Side-chain replacements in a minibinder against a glutaredoxin family protein

A tryptophan in a loop, next to a glutamate, is the most distinctive residue of the site addressed here on a glutaredoxin family protein from Actinomycetota. The site also includes a strand, a loop carrying tyrosine, histidine and glutamine, and parts of the flanking helices.

Target sequence: MARRPEVTLYKASGCHLCERALQVVEEVRAEREFELRVVGIDGDPELEARYREWLPVVEIDGRRAFVYHVQAADLRRRLAGSE

Starting sequence of the 91-residue minibinder: SEEEETAKNLPSWTASDILELARRAERKARKIVEEGEREPEEARRLLAQQMEIAILQQRMELRRRPGSADARRLRRSLARLERIYRRFMAQ

A model of the two together, with the target as the first chain:
Amino acid sequence: MARRPEVTLYKASGCHLCERALQVVEEVRAEREFELRVVGIDGDPELEARYREWLPVVEIDGRRAFVYHVQAADLRRRLAGSE
Amino acid sequence: SEEEETAKNLPSWTASDILELARRAERKARKIVEEGEREPEEARRLLAQQMEIAILQQRMELRRRPGSADARRLRRSLARLERIYRRFMAQ
């Protein structure tokens, strides 16, 4: 049975672009259901090493889809791709 | 007009947002181009897209507000980003 896409936003404290990305992701989520996880990386050495220089990072089903900026139209297209 | 006031709302790009995007993309691109940092092809493609967006946004902001308080920072950032972008795409 196919499951809903899982969207994960990685962010850090004081990251202005991260807050912008979250606003876009939530706007799209109001239009189309998906699972959203918001993960702060502060204080986690592994997450810091993996994501800090790319923040904000959005992954869809564990695959990196956006860095720095989320384009709403692109996110919509990726989530609608099963059509 | 009212469209200009709407563009000033928090969800849209400010000069500060544009400069921060450009700074992050430039820093990462320099690590790849100048320091030999390896990244998967998909990450490199995403970075290229964000550099292109940042270049466009900086150019548009400079056209809209050439005398703004941020204009000198935008011009310097744009010059740096355009230079590293050309090197990045030439690889």

All structures and effects on binding are computed predictions, not measurements. Each candidate carries one replacement and is compared with the reference, the best design so far, which changes only where stated.

The first candidate changes Leu46 to Val in binder helix 3, where the leucine rests against target strand residues Arg64, Ala65 and Val67. Predicted binding is unchanged. On the target, valine keeps Arg64 and Val67 and trades Ala65 for Phe66, while binder Glu42 gains a hydrogen bond to the Arg64 backbone. The strand appears to accept either aliphatic side chain.

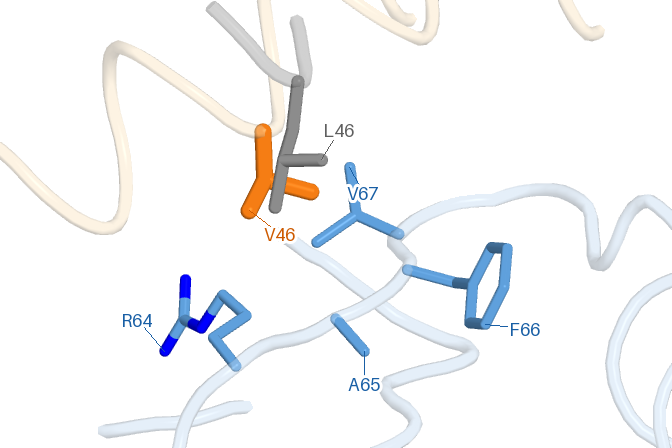
Leu46 to Val, with the old side chain in gray, the new one in orange and target Arg64, Ala65, Phe66 and Val67 in blue. The close-ups each come from a single predicted structure, whose polar contacts are dashed; the text goes by what most predictions agree on, which may be fewer bonds.

Gln57 to Phe alters a helix 3 residue that has no lasting contact with the target. Predicted binding is improved, and this candidate becomes the reference. The phenyl ring lies against target His69, which probably extends the buried surface at the edge of the interface.

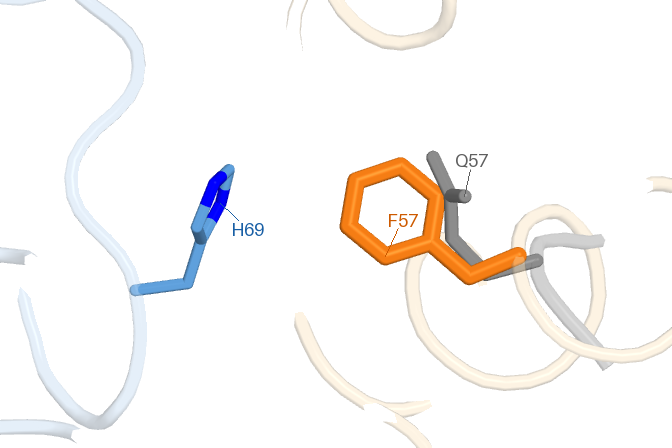
Gln57 to Phe, shown with target His69.

In binder helix 1, Glu5 to Gln removes the charge from a residue lying against target Ala73. The replacement leaves predicted binding unchanged. Glutamine holds no consistent contact with the target, suggesting that the Ala73 contact contributes little.

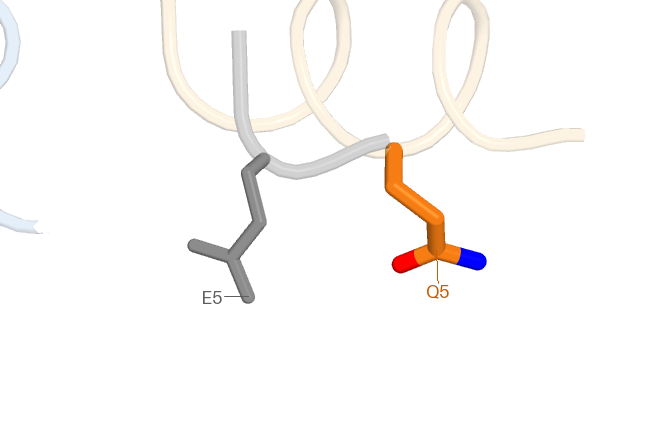
Glu5 to Gln, with the old binder laid onto the new pose and no target residue near enough to draw.

Leu47 to Met changes a helix 3 residue that sits against target Trp54. It is predicted to diminish binding. Methionine still meets Trp54 and also reaches target Tyr68, but binder Ala43 loses contact with the tryptophan. The longer, more flexible chain may disturb the fit around the indole ring.

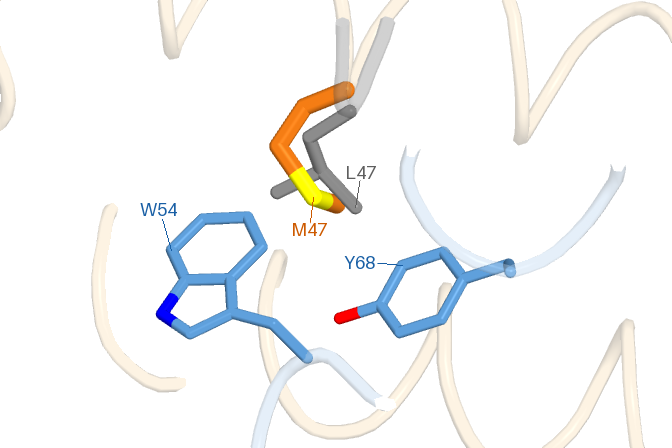
Leu47 to Met, shown with target Trp54 and Tyr68.

Lys28 to Ala shortens a helix 2 side chain that forms a salt bridge with target Glu53 and lies along target Trp54. Predicted binding is greatly reduced. Alanine still touches Trp54, but the salt bridge is gone, as is the contact of binder Ala43 with that ring. The missing charge pair is a likely cause, although lost bulk could also matter.

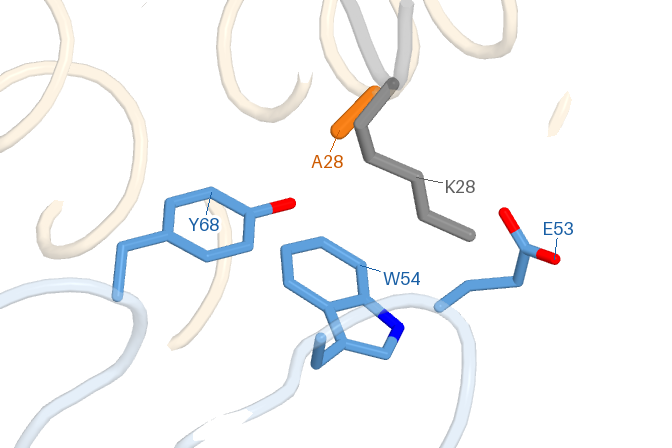
Lys28 to Ala, shown with target Glu53, Trp54 and Tyr68.

Glu39 to Phe replaces a binder loop residue that also contacts target Trp54. Predicted binding is reduced. Phenylalanine only grazes the tryptophan, so the loop seems poorly placed to bring the two rings together.

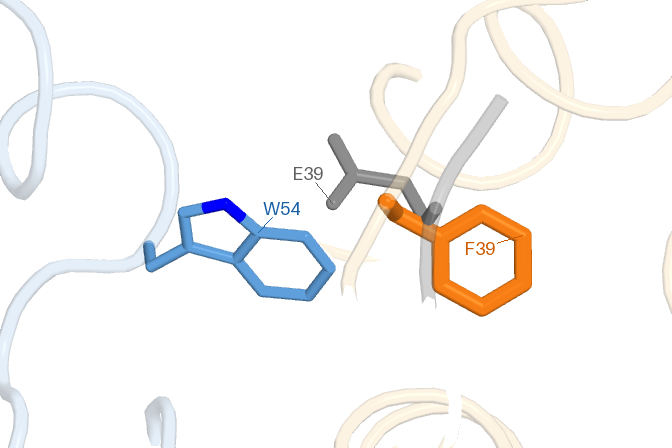
Glu39 to Phe, shown with target Trp54.

In helix 1, Glu2 to Leu replaces the salt-bridge partner of target Arg77. The replacement is predicted to boost binding and joins Phe57 in the reference. Leucine merely brushes target Gln71, but binder Glu5 takes over the bridge to Arg77, binder Ser12 gains a hydrogen bond to target Arg20, and binder Ile53 meets target His69. The benefit may come from these adjustments more than from the leucine's own contact.

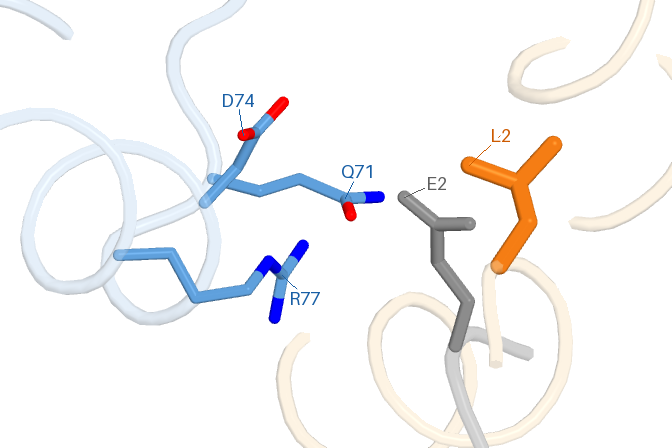
Glu2 to Leu, shown with target Gln71, Asp74 and Arg77.

Leu47 to Trp puts an aromatic residue in place of the helix 3 leucine beside target Trp54. Predicted binding is sharply reduced. The complex cannot be modelled with confidence, so no new contacts can be assigned. A second indole may be too bulky for this space.

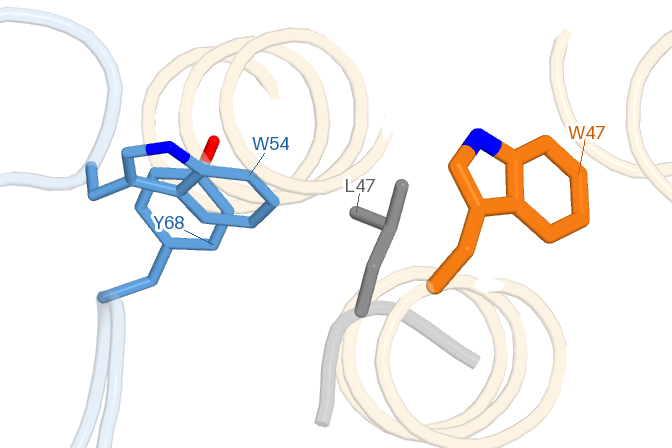
Leu47 to Trp, with the variant laid onto the earlier design's pose beside target Trp54 and Tyr68.

Lys28 to Leu places a sizeable hydrophobic residue where the binder's lysine engages target Glu53 and Trp54. This is predicted to diminish binding greatly. Leucine touches both residues but cannot pair with the carboxylate, and binder Glu5 loses its bridge to target Arg77. Nonpolar contact apparently does not substitute for the positive charge.

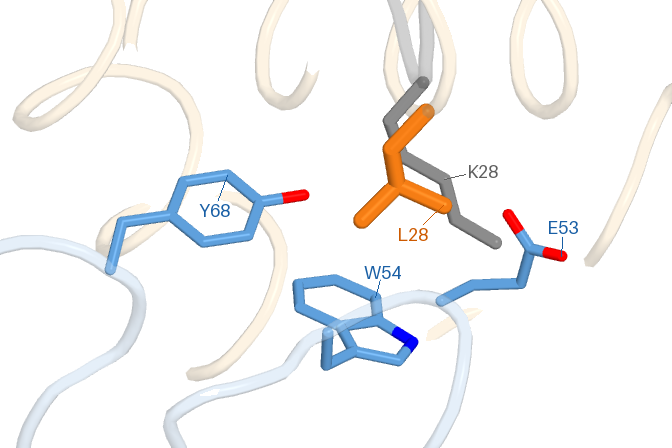
Lys28 to Leu, shown with target Glu53, Trp54 and Tyr68.

Lys28 to Thr exchanges the same partner of target Glu53 and Trp54 for a small polar residue. The reduction in predicted binding is large. Threonine keeps the Trp54 contact and forms a hydrogen bond to target Tyr68, which seems insufficient to offset the lost salt bridge.

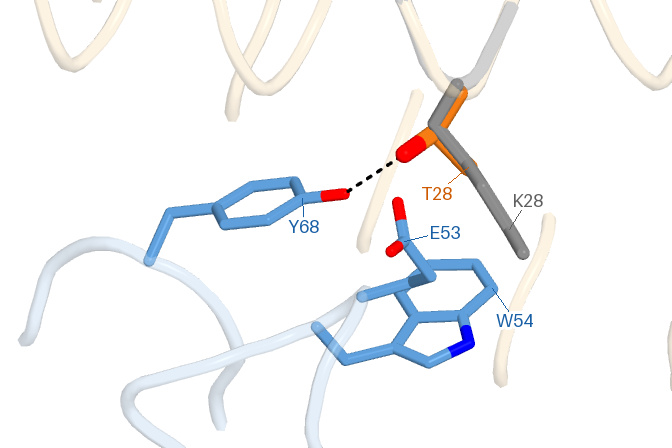
Lys28 to Thr, shown with target Glu53, Trp54 and Tyr68.

Asn9 to Glu alters a helix 1 residue in only light contact with target His69 and Gln71. Predicted binding is improved, and Glu9 is carried forward with Leu2 and Phe57. Glutamate forms hydrogen bonds to both target residues, probably because its extra methylene brings the acceptor oxygens within reach. Binder Gln50 also gains a hydrogen bond to His69 while losing one to the backbone of target Val67.

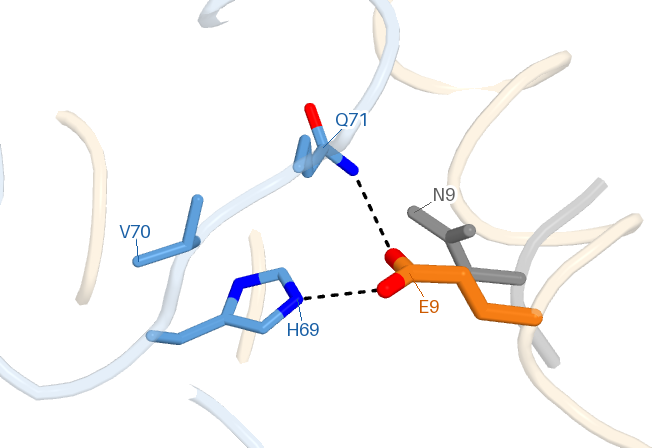
Asn9 to Glu, shown with target His69, Val70 and Gln71.

In helix 3, Ile53 to Asn introduces an amide where isoleucine rests on target His69 and Gln71. The candidate shows reduced predicted binding. Asparagine scarcely reaches either residue, and binder Glu9 loses its hydrogen bond to Gln71. Although polar, these target side chains appear to benefit from a nonpolar surface to lie against.

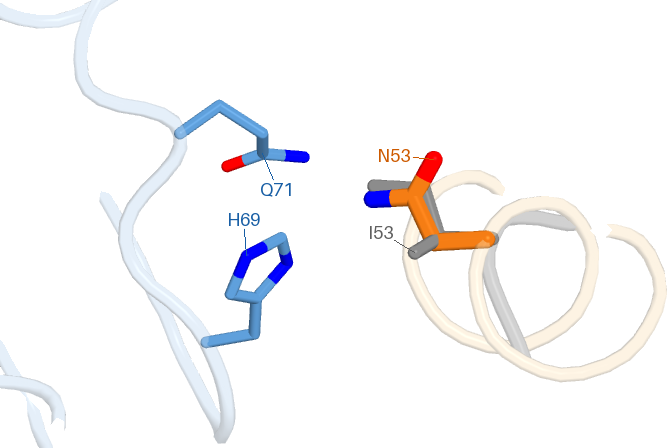
Ile53 to Asn, shown with target His69 and Gln71.

Phe57 to Met replaces the helix 3 ring, which in the current reference only skims target His69. Predicted binding is unchanged. Methionine makes a similarly marginal contact, so an aromatic ring does not seem necessary here.

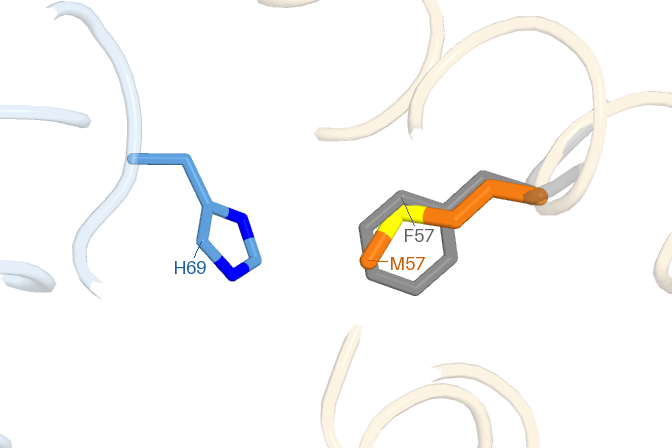
Phe57 to Met, shown with target His69.

Glu20 to Asp shortens an acidic helix 2 residue that contacts target Leu17. There is no appreciable change in predicted binding. Aspartate retains the contact, and binder Asp17 now touches Leu17 too, suggesting that either length is adequate.

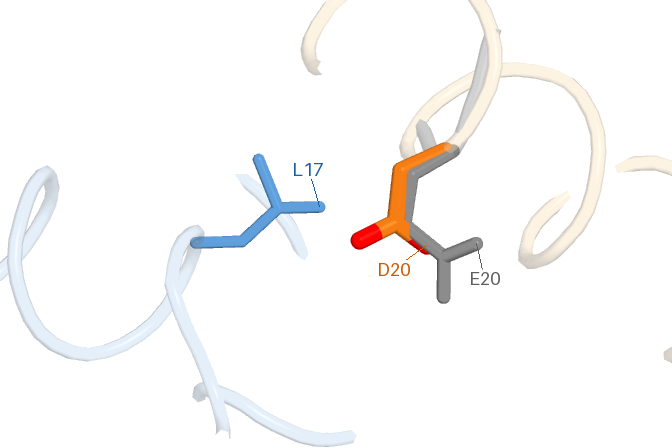
Glu20 to Asp, shown with target Leu17.

Glu5 to Ala trims the helix 1 side chain beside target Ala73. Predicted binding remains about the same. Alanine makes only a glancing contact with target Gln71, and together with the glutamine result this points to a tolerant position.

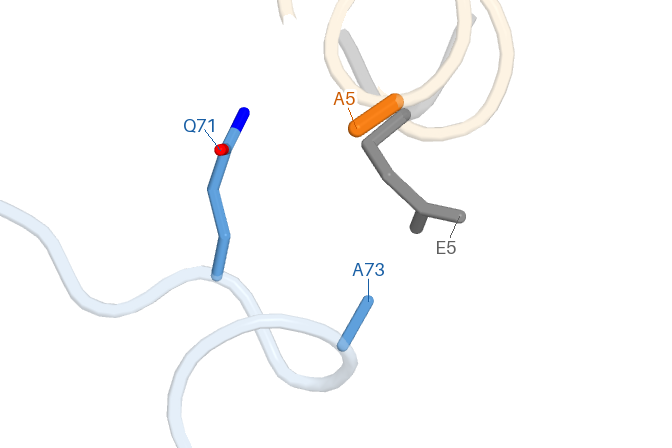
Glu5 to Ala, shown with target Gln71 and Ala73.

Lys28 to Ile sets a beta-branched hydrophobic residue where the binder's lysine bridges to target Glu53 and flanks Trp54. Predicted binding is reduced. Isoleucine touches both residues without forming the salt bridge, a loss shared by every replacement at this position and their likeliest common weakness. The contacts do not explain why the penalty is smaller than for leucine.

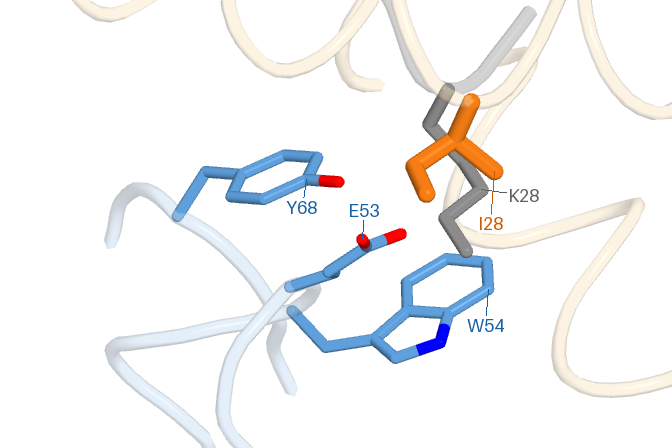
Lys28 to Ile, shown with target Glu53, Trp54 and Tyr68.

The best design overall combines Glu2 to Leu, Asn9 to Glu and Gln57 to Phe. Its predicted binding is greatly improved over the start, and its interface is modelled with confidence.

Final sequence: SLEEETAKELPSWTASDILELARRAERKARKIVEEGEREPEEARRLLAQQMEIAILFQRMELRRRPGSADARRLRRSLARLERIYRRFMAQ

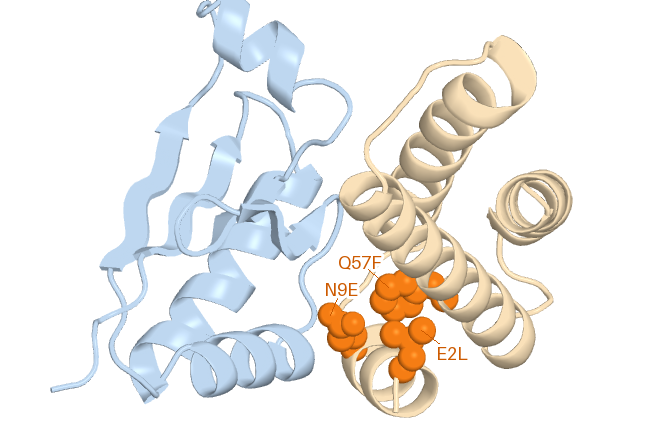
The final complex, with the target in pale blue, the binder in pale orange and the side chains that differ from the start as orange spheres.

At the target's Glu53 and Trp54 loop, the predictions favor a binder with lysine at position 28, supplying both a positive charge and a long aliphatic stem, and leucine at position 47. At target His69 and Gln71, they favor a hydrogen-bonding glutamate at binder position 9 and a nonpolar isoleucine at 53. The binder's periphery does better with leucine at 2 and phenylalanine or methionine at 57. Binder Trp13, Asp17, Leu21, Arg24, Lys31 and Gln50 also form much of the modelled interface, although none is varied here, while positions 5, 20 and 46 tolerate the replacements tried. The predictions argue against an uncharged residue at binder position 28, a small polar one at 53, and crowding target Trp54 with methionine or tryptophan at 47, as well as against phenylalanine in place of the loop glutamate at 39.